Fitting a helical minibinder to a phage connector protein

A protein surface that mixes oily, polar and charged side chains poses an awkward chemical problem. Covering it displaces water, and any charge or hydrogen-bonding group buried along the way needs a new partner. Our target, a phage head-tail connector protein from Bacillaceae, presents such a surface to a 78-residue minibinder. Every structure and binding outcome here is computed, not measured.

The target sequence: MMSMSLEELKLRLKMAKDDTSQDEYLTLTLEDVLDYIKVDCNQEFEEGLPSAVKMAAAKIIRSLQENSNVASQSLGDMSKSFFEGATMKEAKNLYRPFVKPKGRFL

The starting binder: SEELEEDAALLRRLQQMERQEMQQYQQKIQAVLDAGDDDAEERAEDLRQEMRVTRLIFRQEIRRTQMIMRRRAAALQQ

Each mutant is made from the best design so far, the baseline, and compared with it. Mutations are always in the binder.

We begin with L56E/R70L, in the binder's second helix. The starting design cannot be placed reliably on the target, so neither residue has known partners. Is L56E/R70L likely to strengthen binding?

Prediction: No, it probably weakens it. The mutant's placement is also uncertain, leaving no contacts to explain the result.

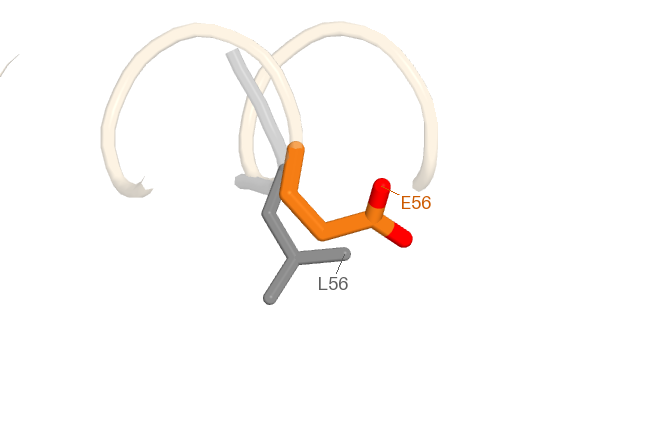
L56E with the old binder laid onto the new pose, old side chain gray and new orange; target residues, blue in close-ups, are too distant to draw here. Each close-up shows one of several predicted models, with close polar atoms joined by dashes; the text follows the consensus of the predictions, so the two can differ.

R13L/Y25I puts aliphatic side chains at two positions in the first helix, again with no known partners. True or false: R13L/Y25I strengthens binding.

Prediction: False; binding gets weaker. No dependable binding mode emerges, so the cause is unclear, and the starting design remains the baseline.

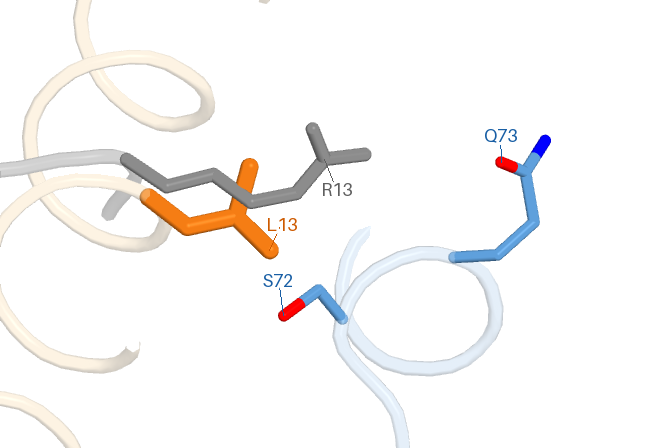
R13L, with target residues S72 and Q73.

V53F replaces a small branched side chain in the second helix, its contacts likewise unknown, with an aromatic ring. Is binding lower or higher after V53F?

Prediction: Higher. The binder now takes a well-defined position, with F53 nestled among the target's Y36, F82, F83 and M88. The ring probably anchors the helix by reaching into a hydrophobic cluster that valine is too short to fill. V53F is carried forward.

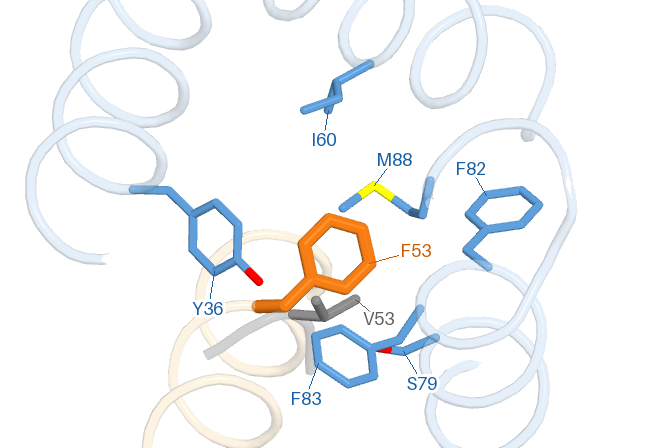
V53F, with target residues including Y36, F82, F83 and M88.

Farther along that helix, M67 rests against the target's E24 and Y25. Is M67I bad news for binding?

Prediction: No, it's good news. I67 has the same partners, so contacts alone do not explain the gain. The less flexible isoleucine may fit beside the tyrosine ring while giving up less freedom of motion. M67I joins the baseline.

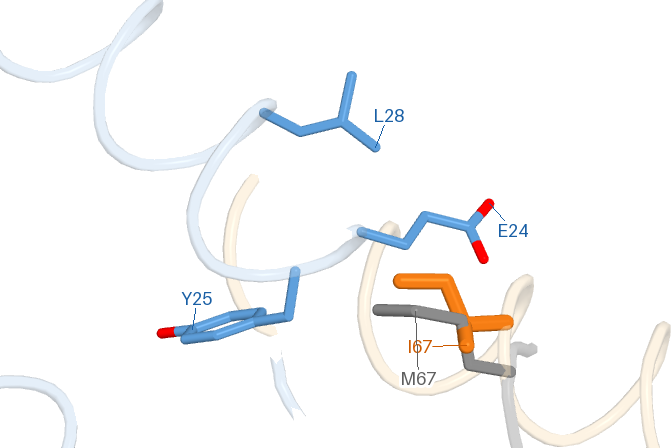
M67I, with target residues E24, Y25 and L28.

In the first helix, R13 only grazes the target's S72. Is R13Y a gain or a loss for binding?

Prediction: Seemingly a loss. Y13 lies against target S72 and Q73, but the binder's M17 loses those same partners, and its I57 lets go of target L75. The ring appears to win its place at the expense of existing packing.

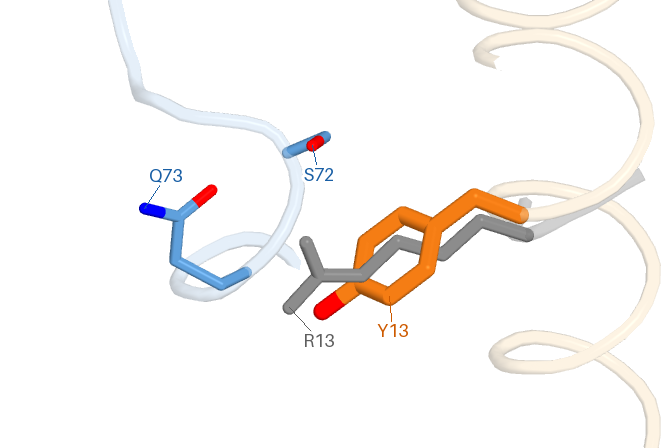
R13Y, with target residues S72 and Q73.

M17E/I67V changes both helices. M17 sits against the target's S72 and Q73, and I67 against its E24 and Y25. How does this mutant compare with the baseline?

Prediction: It binds worse. E17 hydrogen-bonds to the backbone of target L75 and G76, while V67 loses Y25 and only brushes E24. Elsewhere, binder E21 and I57 pick up target G76 and L64, but binder L56 leaves target Y36. Valine may be too short, or glutamate costly to strip of water; the two effects cannot be separated.

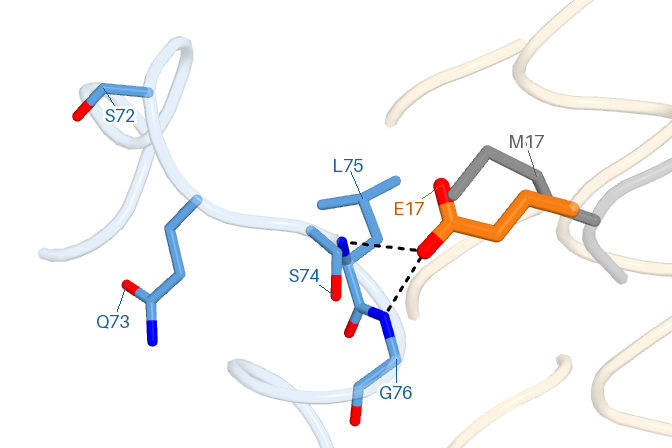
M17E, with the target stretch from S72 to G76.

M17L changes that same methionine, beside target S72 and Q73, to a branched hydrophobic residue. Is M17L likely to strengthen binding?

Prediction: No, probably neutral. L17 keeps S72 but not Q73, while the binder's R13 and L14 also engage S72. These small shifts may cancel, and the baseline keeps its methionine.

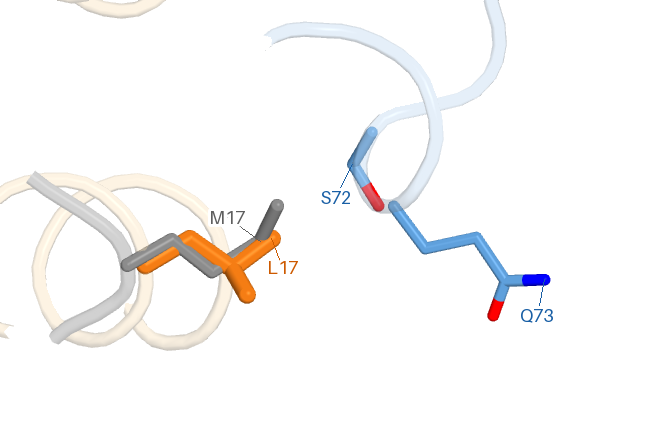
M17L, with target residues S72 and Q73.

In the baseline, D46 scarcely reaches the target's F83, while Q60 hydrogen-bonds to target Y25 and leans on both Y25 and L64. True or false: D46Y/Q60I strengthens binding.

Prediction: True, binding improves. Y46 settles against F83, and I60 against target Y25 and T29. Binder I57 trades target M78 for L64, and binder E45 loses a salt bridge to target K102. Better nonpolar cover for the target's rings plausibly outweighs the lost polar bonds. Both mutations are kept, though neither can be credited alone.

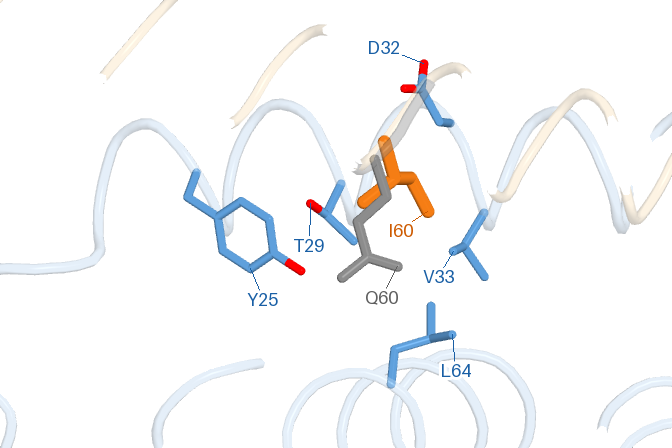
Q60I, with target residues Y25, T29, D32, V33 and L64.

E18H/E50L replaces two glutamates. E18 has no lasting contact with the target, while E50 lies on target F83, near the similarly negative E84. Is binding lower or higher after E18H/E50L?

Prediction: Higher. L50 fits against target K80 and F83, binder Y46 gains a hydrogen bond to E84, and binder K28 no longer sits near the like-charged K80. Relief of repulsion is a likely reason. H18 finds no steady partner, which points toward position 50 without proving it. Both mutations enter the baseline.

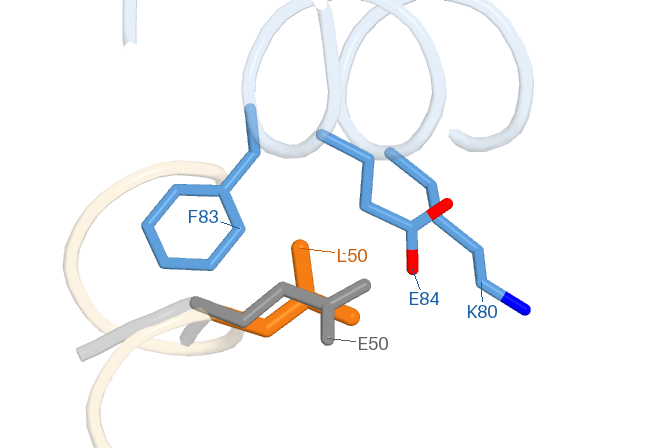
E50L, with target residues K80, F83 and E84.

Near the middle of the interface, I57 now touches the target's L75 and S79. Is I57Y bad news for binding?

Prediction: Yes, it's bad news. Y57 additionally reaches target L64, M78 and F82, and binder R64 hydrogen-bonds to target S68, but binder R71 loses its salt bridge to target E24. The bulky ring may disturb how the helix sits, so touching more residues need not mean fitting better.

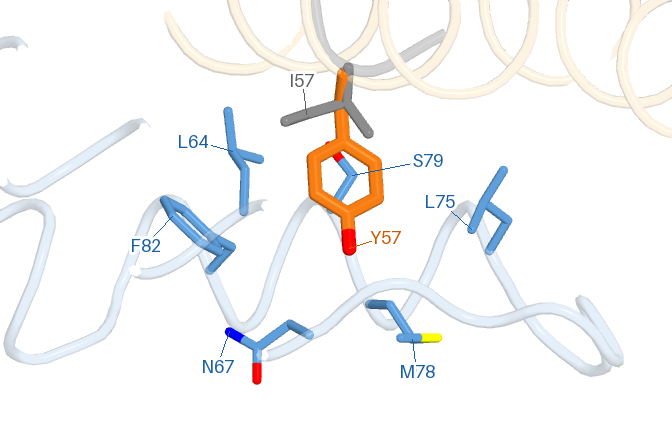
I57Y, with target residues including L64, L75, M78, S79 and F82.

L50 rests on the target's K80 and F83, while R64 lies along target Y25 and hydrogen-bonds to it. Is L50Q/R64K a gain or a loss for binding?

Prediction: Seemingly neither; a wash. Q50 keeps F83 and hydrogen-bonds to target E84, and K64 stays on Y25 while bonding to the backbone of target S68. Unless the mutations offset each other, this suggests that avoiding negative charge at position 50 matters more than having leucine there. The baseline stands.

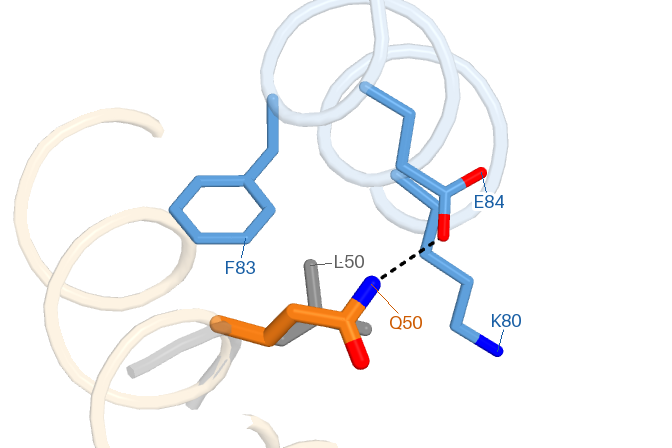
L50Q, with target residues K80, F83 and E84.

Y46L/I67Y removes a ring at one end of the interface and adds one at the other. Y46 engages the target's F83 and E84, and I67 its E24 and Y25. How does this mutant compare with the baseline?

Prediction: It binds far worse. L46 hardly reaches F83 and cannot keep the hydrogen bond to E84. Y67 gives up the isoleucine's packing and bonds to the backbone of target S21, while binder R71 loses both S21 and E24. Loosening both ends at once may explain the size of the drop, though each mutation's share is unknown.

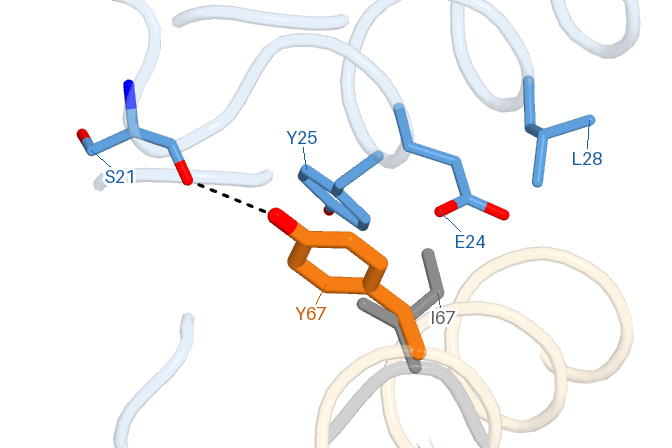
I67Y, with target residues S21, E24, Y25 and L28.

Back in the first helix, E21 makes only glancing contact with the target's G76. Is E21N likely to strengthen binding?

Prediction: No, probably neutral. N21 skims G76 just as lightly, so the charge seems to matter little at this fringe position. The mutation is not kept.

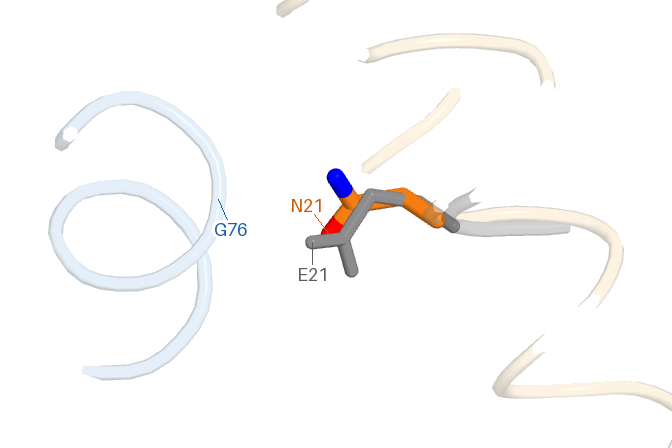
E21N, with target residue G76.

The binder's L56 lies against the target's D32 and Y36. True or false: L56M strengthens binding.

Prediction: False; binding is essentially unchanged. M56 keeps those partners and adds target V33, and binder I60 reaches D32, but the salt bridge from binder R71 to target E24 disappears. Either hydrophobic side chain appears to serve, and losing that bridge is not always decisive. Leucine stays.

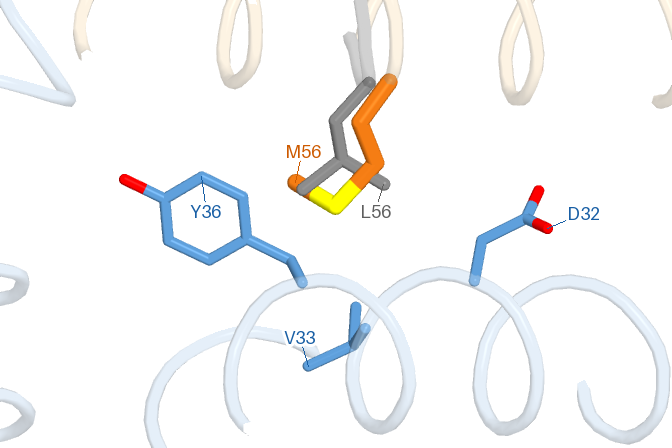
L56M, with target residues D32, V33 and Y36.

R52 stretches across the target's Y36 and V39, hydrogen-bonds to the Y36 backbone and forms a salt bridge with D40. Binder I57 touches target L75 and S79. Is binding lower or higher after R52I/I57V?

Prediction: Lower. I52 retains only the packing against Y36, whereas V57 keeps the isoleucine's partners. Losing arginine's reach and charge looks the likelier cause, although the smaller valine could contribute.

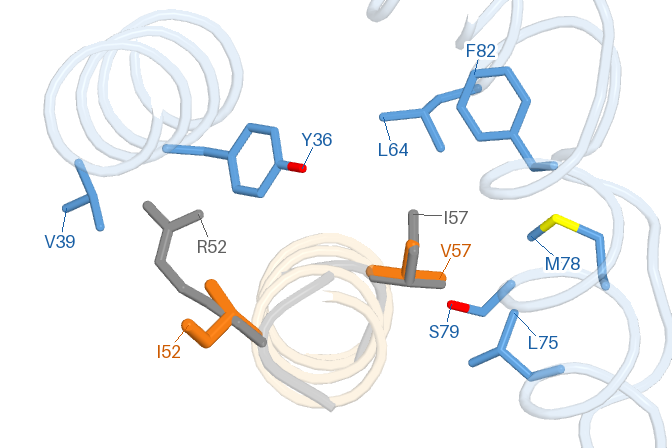
R52I/I57V, with target residues including Y36, V39, L75 and S79.

In the current baseline, M17 only just meets the target's L75, while T54 sits against target S79 and hydrogen-bonds to it. Is M17W/T54Q bad news for binding?

Prediction: Yes, it's bad news. W17 lies on target S72 and Q73, Q54 hydrogen-bonds to S79 and the backbone of G76, and binder R64 reaches the backbone of target S68. These contacts do not readily explain the loss, though threonine's close fit against S79 may be missed. Neither mutation is kept.

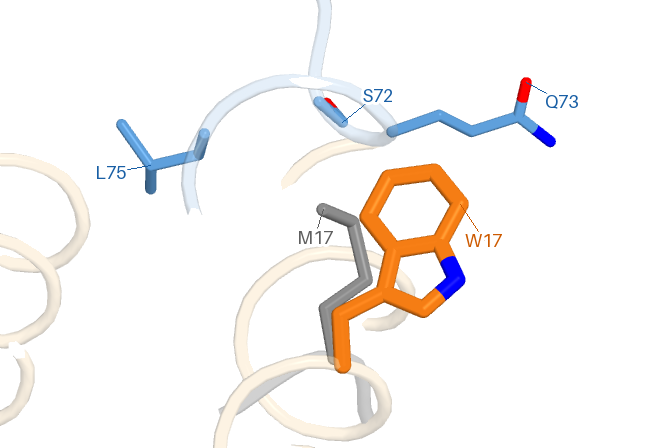
M17W, with target residues S72, Q73 and L75.

The best design overall carries E18H/D46Y/E50L/V53F/Q60I/M67I. It has a confidently modelled interface and is predicted to bind far better than the start.

Its sequence: SEELEEDAALLRRLQQMHRQEMQQYQQKIQAVLDAGDDDAEERAEYLRQLMRFTRLIFRIEIRRTQIIMRRRAAALQQ

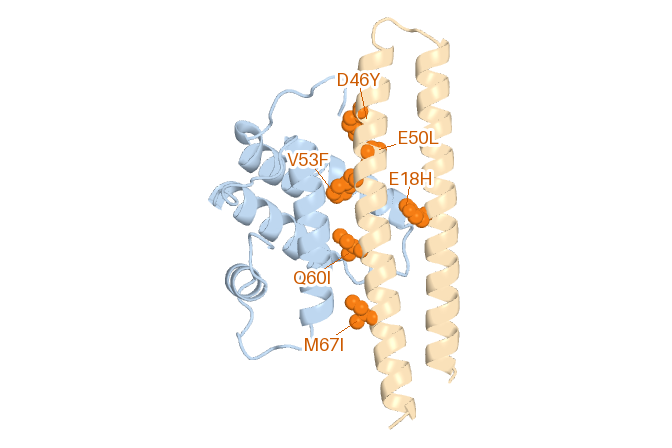
The final complex, with the target pale blue, the binder pale orange and side chains that differ from the start as orange spheres.

For this target, the predictions favor one long helix with a hydrophobic face bordered by arginines. Phenylalanine at binder position 53 appears to be the anchor, among target Y36, S79, F82, F83 and M88. Nearby, they favor tyrosine at 46 and an uncharged residue at 50, beside target F83 and E84. Medium-sized hydrophobic side chains continue the face: leucine or methionine at 56, isoleucine at 57 against target L75 and S79, and isoleucines at 60 and 67 around target Y25. Binder T54 bonds to S79, while binder F58 and E61 help cover L75. The preferences at 46, 50 and 60 come only from paired mutations and are less certain.

In the model, the target's acids meet positive partners: binder R52 pairs with D40, R63 with D32, and R70 and R71 with E24. The predictions argue against large rings at 57 and, more tentatively, against a ring or a smaller residue at 67, an acid beside target E84, and giving up R52. Added contacts from the first helix bring no predicted gain in these mutants, so the fit of the second helix deserves attention first.